The starting design was a 90-residue minibinder modelled against arsenate reductase from Piscirickettsiaceae, lying across one target helix and several neighbouring loops. All structures and outcomes here came from a structure prediction model, and no binding was measured in an assay.

Target sequence: MTVRLYGLSNCDQVRKARKWLEAESIAFEFVDFRKPAFTPESVQNWLTQARRDQIVNPASKAWKHLSETEQSDLMASDDQTFGQTLHAQPTLIKRPVLETDHSLIFRFNAEAYTGAFAK

Starting binder: SPEENLSEEELERLLEEAEDDPNYLSPEQMGREYAGEGYEIDEILPGVYRLTNPNRPYWGPEYRRFSPEEEEAFLKAAKEARAKKAAKKQ

Computed backbone of the complex, before any changes:
């Protein structure tokens, strides 16, 4: 099973997710939003499984600094534009993002993570 | 030091990213959790701390910034958590 954890390394929630995965002996790749493995296409792939409102963090300063028009435009944008925007400003993303072959989970939640690896 | 190449601009960005988290821990919670988990806590600039896990060097350092009041709460909680952990080790 492929397991990827996306995020910014300087983040309390990413620490909790890494700790949980290691305690459960789950091998994973950490994909840092500031490094080349994270691309606009990574976000576009999430859109095959998730709505834009599941991905975007409305509590973030990056979102709150957008005007109402800019917020509406982002949520109505095509997948390519949406991916480019979030790649450019990854603090817009609910993080961390756990991606497995069968699951896509936004923010750390131990119960949701347990369900993703349950047999 | 592992972050000698860290520019002032990169440090500011990292600090802002940590602070722009809807589940941002209180300074007391940070002190308790990081110290309780065995992190080394080093002040690198006034009110700016580098947090490193000696058992997980591949995780890399984390950075946090505190106002004077926040710093007091953070350090108090960290000291208490370290004392509690040391008492358990004998």
């Amino acid at each position: 099973m492929t397991v990827r954890l996306y995020g910014l390394s300087n983040c309390d929630q990413v620490r909790k997710a890494r700790k949980w995965l290691e305690a459960e002996s789950i091998a994973f790749e950490f994909v840092d939003f500031r490094k080349p493995a994270f691309t606009p296409e990574s976000v576009q792939n999430w859109l095959t499984q998730a709505r834009r409102d599941q991905i975007v963090n409305p509590a973030s300063k990056a979102w709150k600094h957008l005007s109402e028009t800019e917020q509406s435009d982002l949520m109505a944008s095509d997948d390519q534009t949406f991916g480019q925007t979030l790649h450019a400003q990854p603090t817009l993303i609910k993080r961390p993002v756990l991606e497995t072959d069968h699951s896509l989970i936004f923010r750390f939640n131990a119960e949701a993570y347990t369900g993703a690896f349950a047999k | 030091s592992p972050e000698e190449n860290l520019s002032e601009e990169e440090l500011e960005r990292l600090l802002e990213e940590a602070e722009d988290d809807p589940n941002y821990l209180s300074p007391e919670q940070m002190g308790r959790e990081y110290a309780g988990e065995g992190y080394e806590i080093d002040e690198i600039l006034p009110g700016v701390y580098r947090l490193t896990n000696p058992n997980r060097p591949y995780w890399g350092p984390e950075y946090r910034r505190f106002s004077p009041e926040e710093e007091e709460a953070f350090l108090k909680a960290a000291k208490e958590a370290r004392a509690k952990k040391a008492a358990k080790k004998q």

The binder's first helix and the loop after it sat against target Leu8, Arg34, Lys61 and Arg95. Its second helix presented Glu33, Tyr34 and Glu37 to a basic patch formed by target Arg15 and Lys19. Binder Trp59 rested further along that target helix, while the binder's third strand met target Asn10 and Asp12. Each design below was made by editing the incumbent, the best binder so far, and was compared with it.

## Design 1: E37R

Binder Glu37 formed salt bridges with target Arg15 and Lys19, and E37R reversed its charge. The design ranked far worse, and the model could not place it reliably. Arginine was probably repelled by the positive side chains that had attracted glutamate.

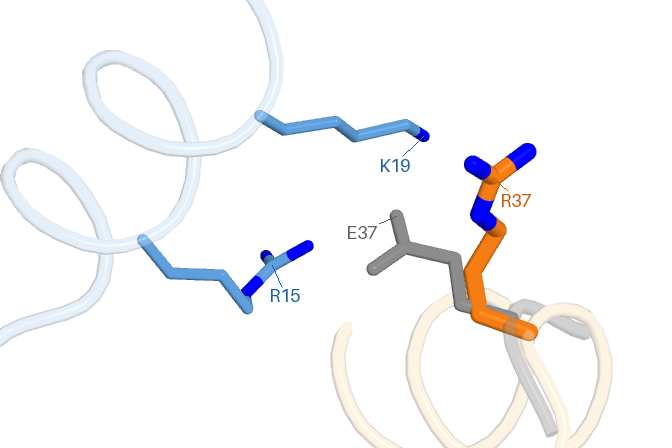
E37R overlaid on the earlier pose near target Arg15 and Lys19, with the old side chain gray, the new one orange and target residues blue. The close-ups each come from a single predicted structure, whose polar contacts are dashed; the text follows the consensus of the predictions, so the two can differ.

## Design 2: E17L/Y34Q/Y63L

Before these edits, binder Glu17 paired with target Arg34, Tyr34 hydrogen-bonded to target Asp12 and Arg15, and Tyr63 used its backbone to bond with target Asn10. The calculation strongly disfavored the combination, which had no dependable pose. Lost polar contacts were a plausible cause, though no single edit could be blamed.

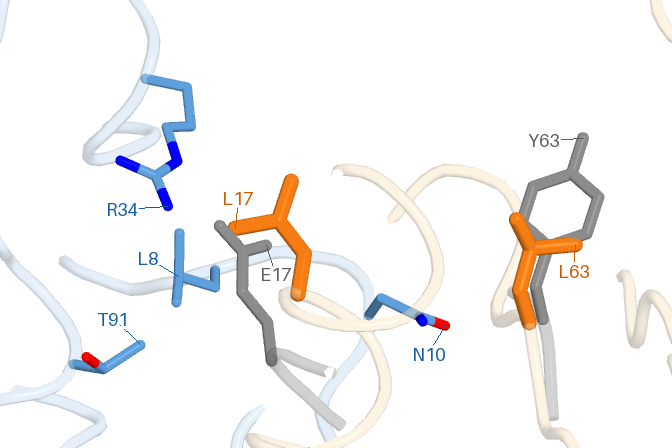
E17L and Y63L overlaid on the earlier pose, with target Leu8, Asn10, Arg34 and Thr91.

## Design 3: E62W

E62W replaced a binder glutamate that touched target Asn10 and lay near the like-charged Asp12. The ranking hardly moved, so the incumbent stayed. Tryptophan spread over target Ser9, Asn10, Cys11 and Arg15, but binder Pro22, Tyr39 and Tyr58 lost contacts, perhaps cancelling any gain.

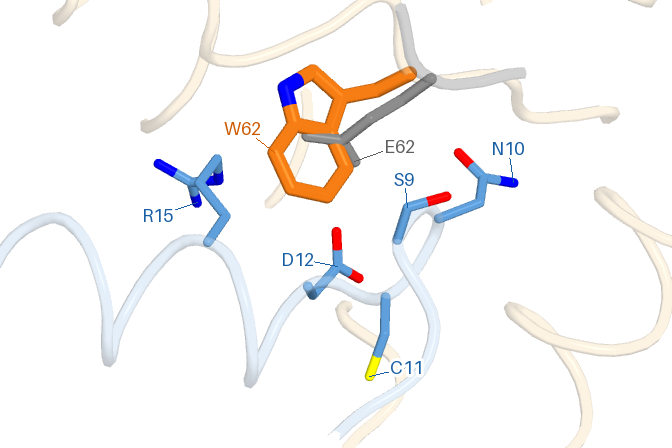
E62W beside target Ser9 through Asp12 and Arg15.

## Design 4: Y34G

Y34G removed the binder side chain that leaned on target Arg15 and hydrogen-bonded to it and to Asp12. This design came out far behind in the prediction, with its placement uncertain. Glycine could supply neither the ring nor the hydroxyl, and its flexibility may also have loosened the second helix.

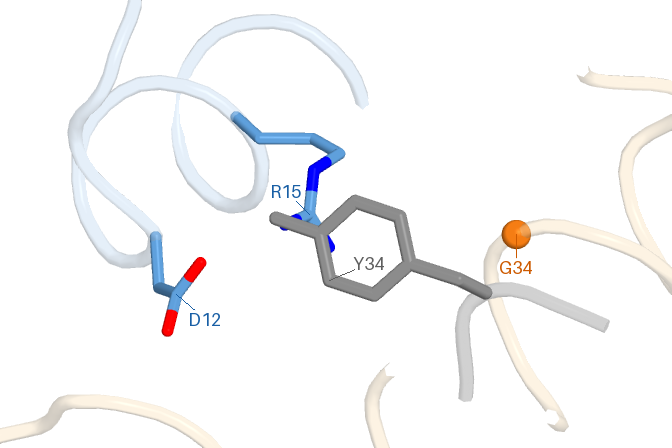
Y34G with target Asp12 and Arg15.

## Design 5: E17R/P22I

Binder Glu17 touched target Leu8 and Thr91 as well as pairing with Arg34, while binder Pro22 rested against target Asn57 and Ala59. The double edit was greatly inferior by the score, and no trustworthy pose emerged. Setting arginine opposite arginine seemed a likely problem, although P22I could have contributed.

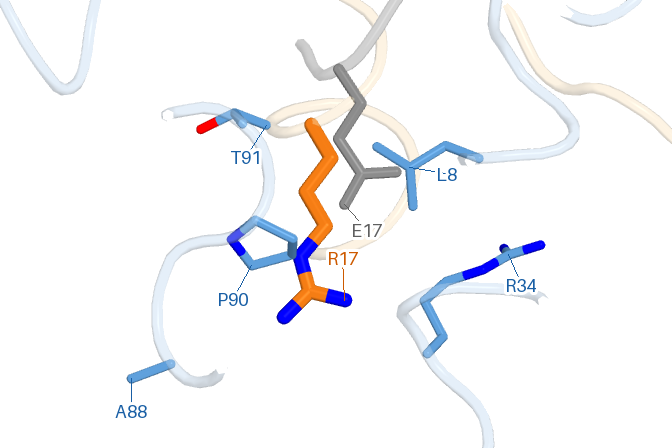
E17R among target Leu8, Arg34, Ala88, Pro90 and Thr91.

## Design 6: Y24Q/Y34E/E62D

Binder Tyr24 had no consistent partner, Tyr34 held target Asp12 and Arg15, and Glu62 touched target Asn10. Editing them together gave a design that ranked worse. Gln24 reached the backbone of target Asp12 and both new acids paired with target Arg15, but binder Glu33 lost its own bridge to that arginine. Extra acids may have competed for one partner without replacing the Tyr34 ring.

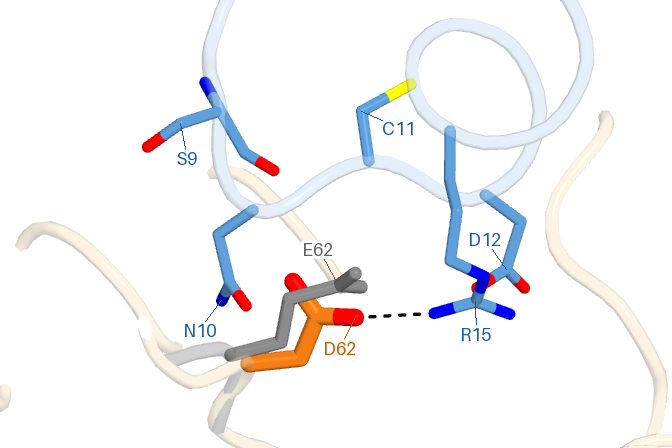
E62D near target Ser9 through Asp12 and Arg15.

## Design 7: Y58H

Y58H put a smaller ring in a binder loop, where tyrosine had hydrogen-bonded to target Glu22. The design came out far ahead in the prediction and became the incumbent. His58 only grazed target Arg18 and Glu22, while binder Asp20 traded a backbone hydrogen bond to target Arg95 for a salt bridge. These modest changes did not explain so large a gain.

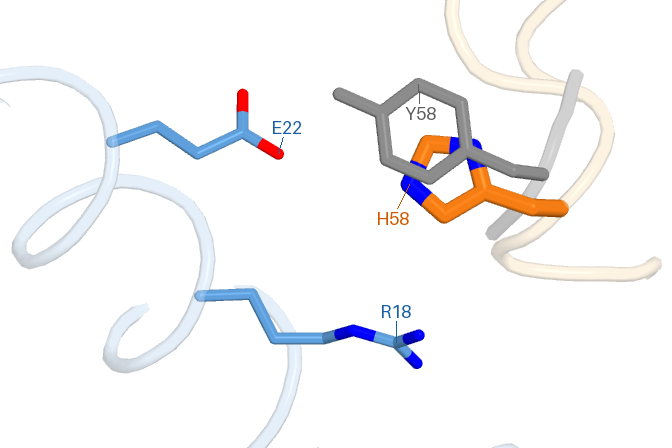
Y58H with target Arg18 and Glu22.

## Design 8: D20Q

Binder Asp20 lay against target Ser60 and Lys61 and paired with Arg95. D20Q, which made this loop residue longer and neutral, was disfavored by the calculation. Glutamine hydrogen-bonded to the backbone of target Lys61 and Ala62 but gave up Arg95, suggesting that a short acid better suited this basic neighbourhood.

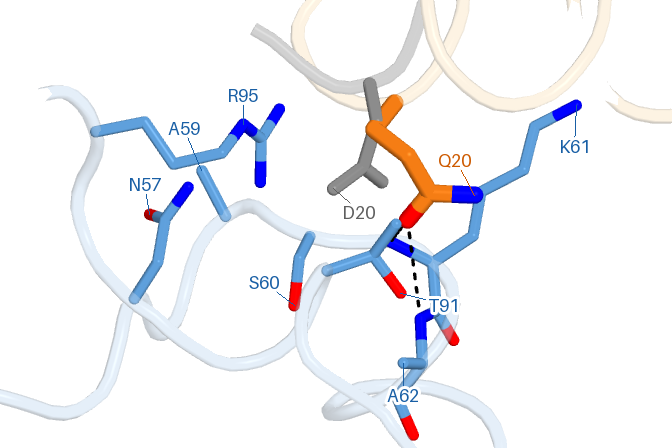
D20Q among target residues including Ser60, Lys61, Ala62, Thr91 and Arg95.

## Design 9: P22D

In the incumbent, binder Pro22 touched target Ala59 and Arg107. P22D ranked about the same and was not kept. Aspartate formed a salt bridge with target Arg107 as binder Asp20 lost its bridge to target Arg95, so the changes may have offset each other.

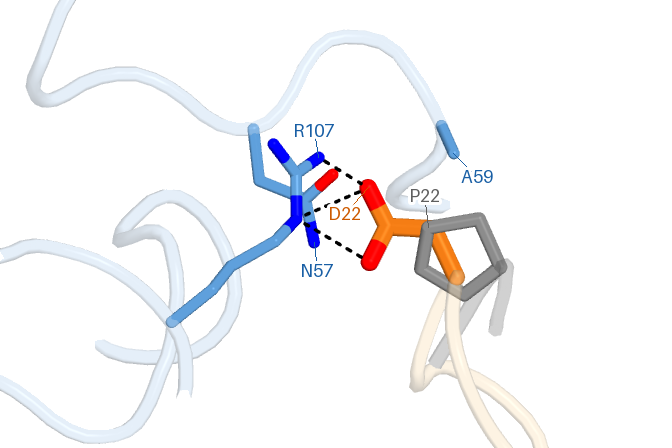
P22D with target Asn57, Ala59 and Arg107.

## Design 10: N23M

N23M put a hydrophobic side chain where binder Asn23 had brushed target Gln13 and Arg107. The prediction was essentially level, leaving the incumbent in place. Methionine found no lasting partner, and there had apparently been little to lose.

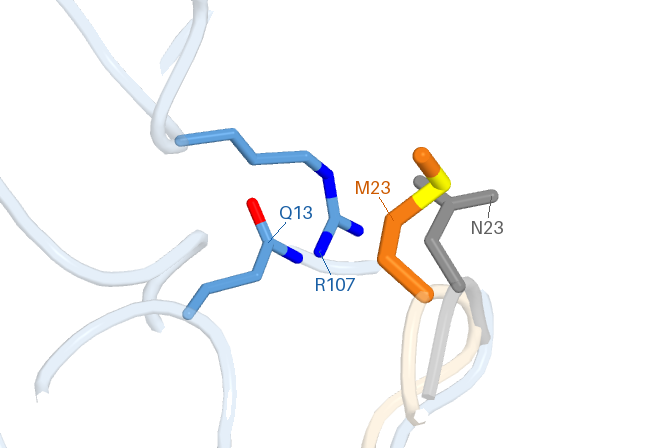
N23M near target Gln13 and Arg107.

## Design 11: Y24R/E62Q/E69K

Binder Tyr24 skimmed target Asp12, Glu62 touched target Asn10, and Glu69, in the third helix, had no regular target contact. The calculation favored this design, and all three edits were carried forward. Gln62 hydrogen-bonded to the backbone of target Ser9 and Cys11, while Arg24 stayed marginal and Lys69 unengaged. Binder Tyr34 and Arg64 also regained bonds to target Asp12. An amide can donate hydrogen bonds that a carboxylate cannot, which may have helped, but the shift toward positive charge could also have mattered.

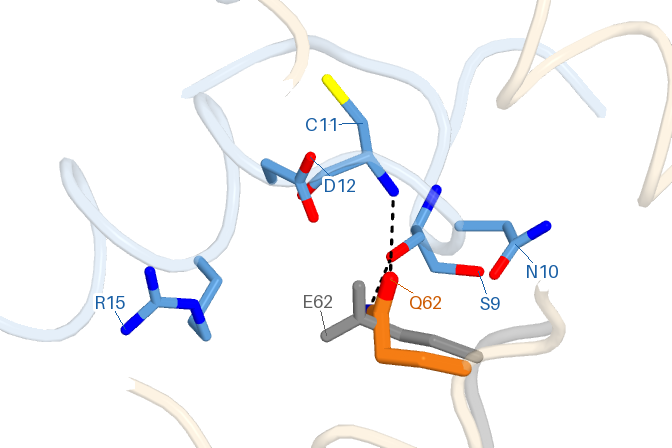
E62Q against target Ser9 through Asp12 and Arg15.

## Design 12: L14T

Binder Leu14, in the first helix, touched target Asn10 and bonded to it through its own backbone. L14T made no real difference to the ranking and was set aside. Threonine kept both interactions, which evidently did not need leucine's bulk.

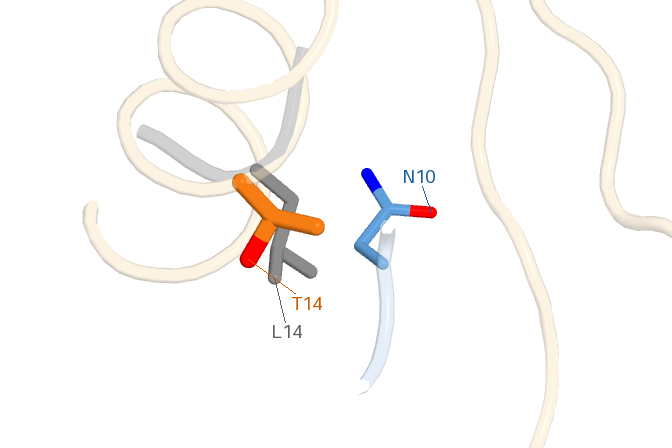
L14T beside target Asn10.

## Design 13: R56Y

R56Y replaced a binder loop arginine that formed a salt bridge with target Glu22. The design came out about even, and the incumbent remained. Tyrosine still lay against that glutamate, and binder Trp59 gained a backbone hydrogen bond to target Arg18. Positive charge seemed dispensable here.

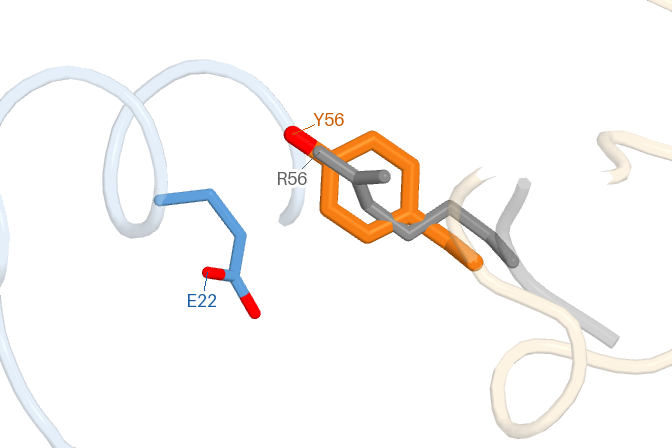
R56Y beside target Glu22.

## Design 14: E17D/Y39L

Binder Glu17 contacted target Leu8 and Arg34, and binder Tyr39 rested on target Arg15. Shrinking both was neither favored nor disfavored, so the edits were dropped. Asp17 preserved the salt bridge and Leu39 still reached target Arg15, although binder Glu33 and Tyr34 lost bonds to it. Keeping an acid and a hydrophobic surface was probably enough.

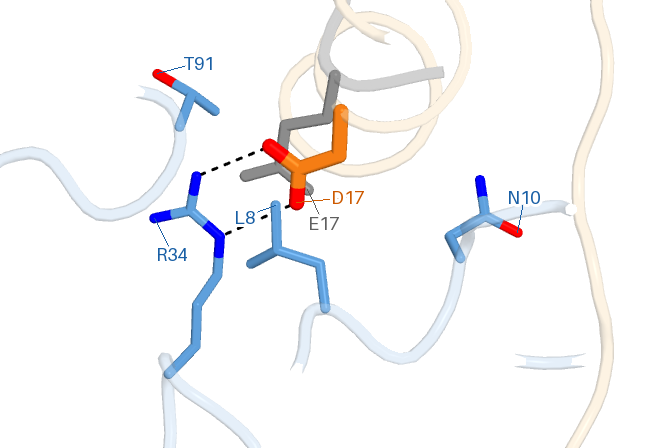
E17D with target Leu8, Asn10, Arg34 and Thr91.

## Design 15: L25F/Q62D

Binder Leu25 sat against target Asp12, and Gln62 bonded to the backbone of target Ser9 and Cys11. The edited design was inferior by the score. Phe25 kept leucine's contacts, but Asp62 made only glancing ones, and binder Tyr34 lost its hydrogen bonds to the target. The short acid looked the likelier cause, though it was not tested alone.

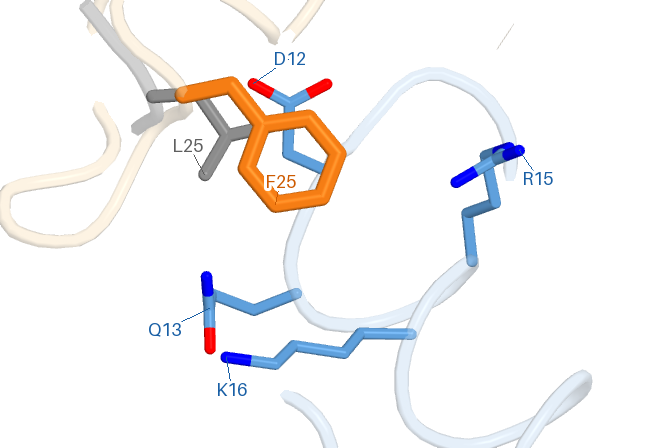
L25F near target Asp12, Gln13, Arg15 and Lys16.

## Design 16: P22D/L45R

Binder Pro22 now touched target Ala59, while Leu45, in the first strand, had no persistent target contact. This pair of edits ranked better and entered the incumbent. Asp22 hydrogen-bonded to target Asn57 and paired with Arg107, and binder Glu17 and Asp20 gained backbone bonds to target Arg95. Arg45 stayed off the interface. A better-anchored loop was a plausible reason, but P22D alone had been neutral in design 9, so L45R or the edits adopted in between may have mattered.

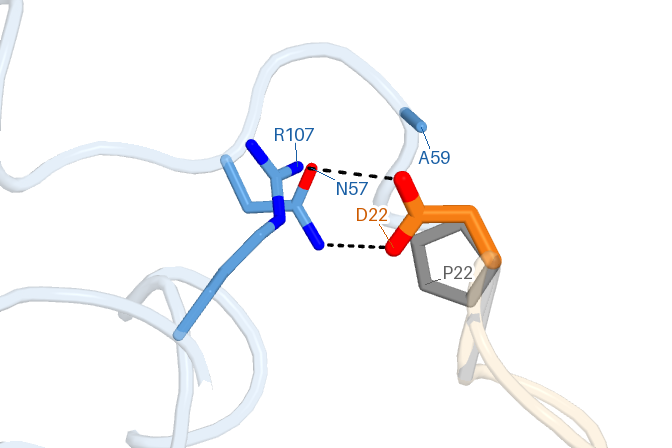
P22D facing target Asn57, Ala59 and Arg107.

## Design 17: R56G

R56G removed the binder side chain paired with target Glu22. The design came out behind in the prediction. Glycine lost touch with the target, and binder Asp22, Tyr39 and Gln62 shed contacts too. Since tyrosine had been tolerated, lost bulk or a floppier loop was a likelier explanation than lost charge.

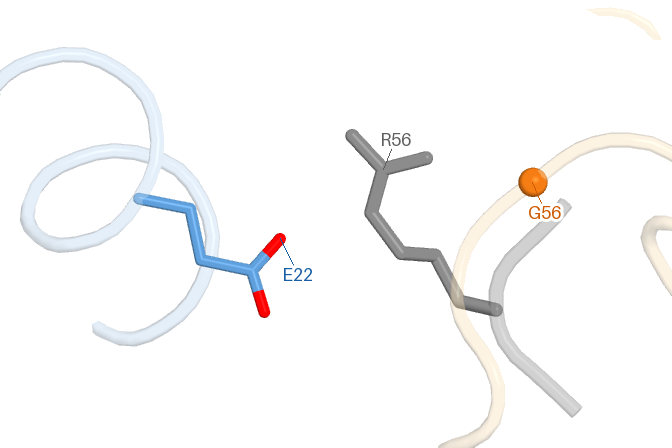
R56G with target Glu22.

## Design 18: E37D/H58E

Binder Glu37 bridged target Arg15 and Lys19, while His58 lightly touched target Arg18 and Glu22. The design ranked roughly alongside the incumbent and did not replace it. Asp37 kept both salt bridges, suggesting that charge mattered more than length there. Glu58 stayed peripheral, and binder Trp59 let go of target Glu22 while gaining a backbone bond to target Arg18.

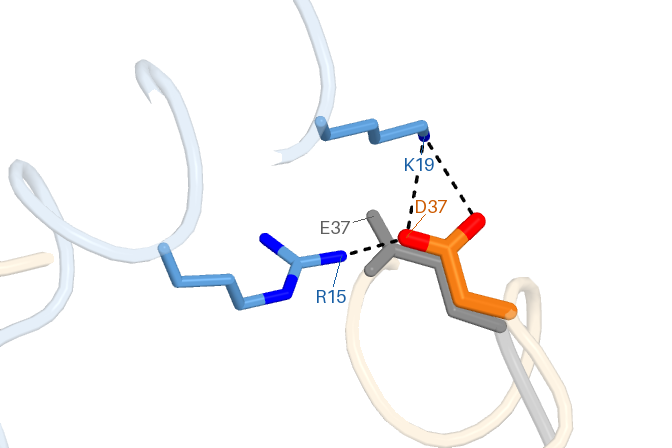
E37D with target Arg15 and Lys19.

## Design 19: L15Y/W59Q/R64M

Binder Leu15 just reached target Asn10, Trp59 covered target Arg18, Lys19 and Glu22, and Arg64 bonded to target Asn10 and Asp12. The calculation heavily disfavored replacing all three and gave no reliable placement. Losing the broad ring, the salt bridge to target Asp12, or both could explain this, though L15Y could not be ruled out.

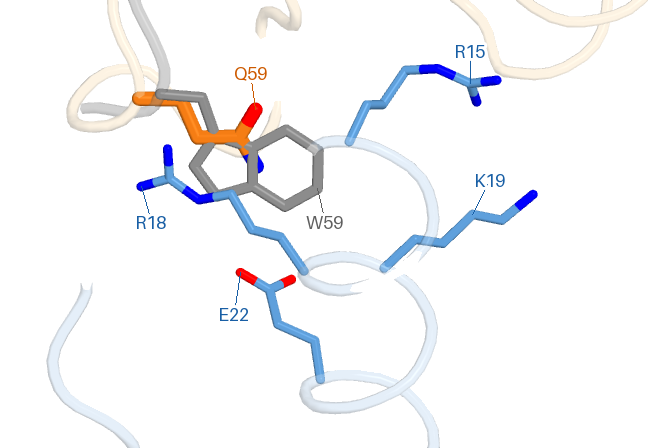
W59Q overlaid on the earlier pose, with target Arg15, Arg18, Lys19 and Glu22.

## The final design

Design 16 was the best overall. It carried P22D/Y24R/L45R/Y58H/E62Q/E69K, ranked far better than the start and had a confidently predicted interface.

Final binder: SPEENLSEEELERLLEEAEDDDNRLSPEQMGREYAGEGYEIDEIRPGVYRLTNPNRPHWGPQYRRFSPKEEEAFLKAAKEARAKKAAKKQ

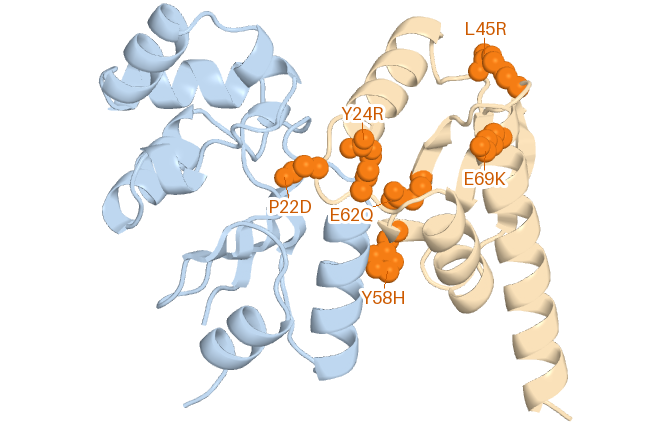
The final complex, with the target pale blue, the binder pale orange and side chains that differ from the start as orange spheres.

## What this target wants

The predictions favored acids facing the target's basic residues: binder position 37 against target Arg15 and Lys19, position 17 against target Arg34, and Asp20 near target Lys61 and Arg95. Either glutamate or aspartate served at 17 and 37. Binder Asp22, opposite target Arg107, was favored only in combination with other edits.

The favored designs also kept aromatic rings on the target helix, with binder Tyr34 over target Arg15 and binder Trp59 across target Arg18, Lys19 and Glu22, though only Tyr34 was tested alone. At the target's Ser9 to Asp12 stretch, the best design offered hydrogen-bond donors from Gln62 and Arg64. Binder position 56 accepted a large side chain, charged or not, and histidine was strongly preferred to tyrosine at 58 for reasons the contacts left unclear.

The calculation disfavored arginine at binder position 37, glutamine at 20, and glycine at 34 or 56. Combinations that removed the acid at 17 or placed aspartate at 62 also fell behind. New contacts alone did not guarantee a better rank, and often came with losses elsewhere in the modelled interface.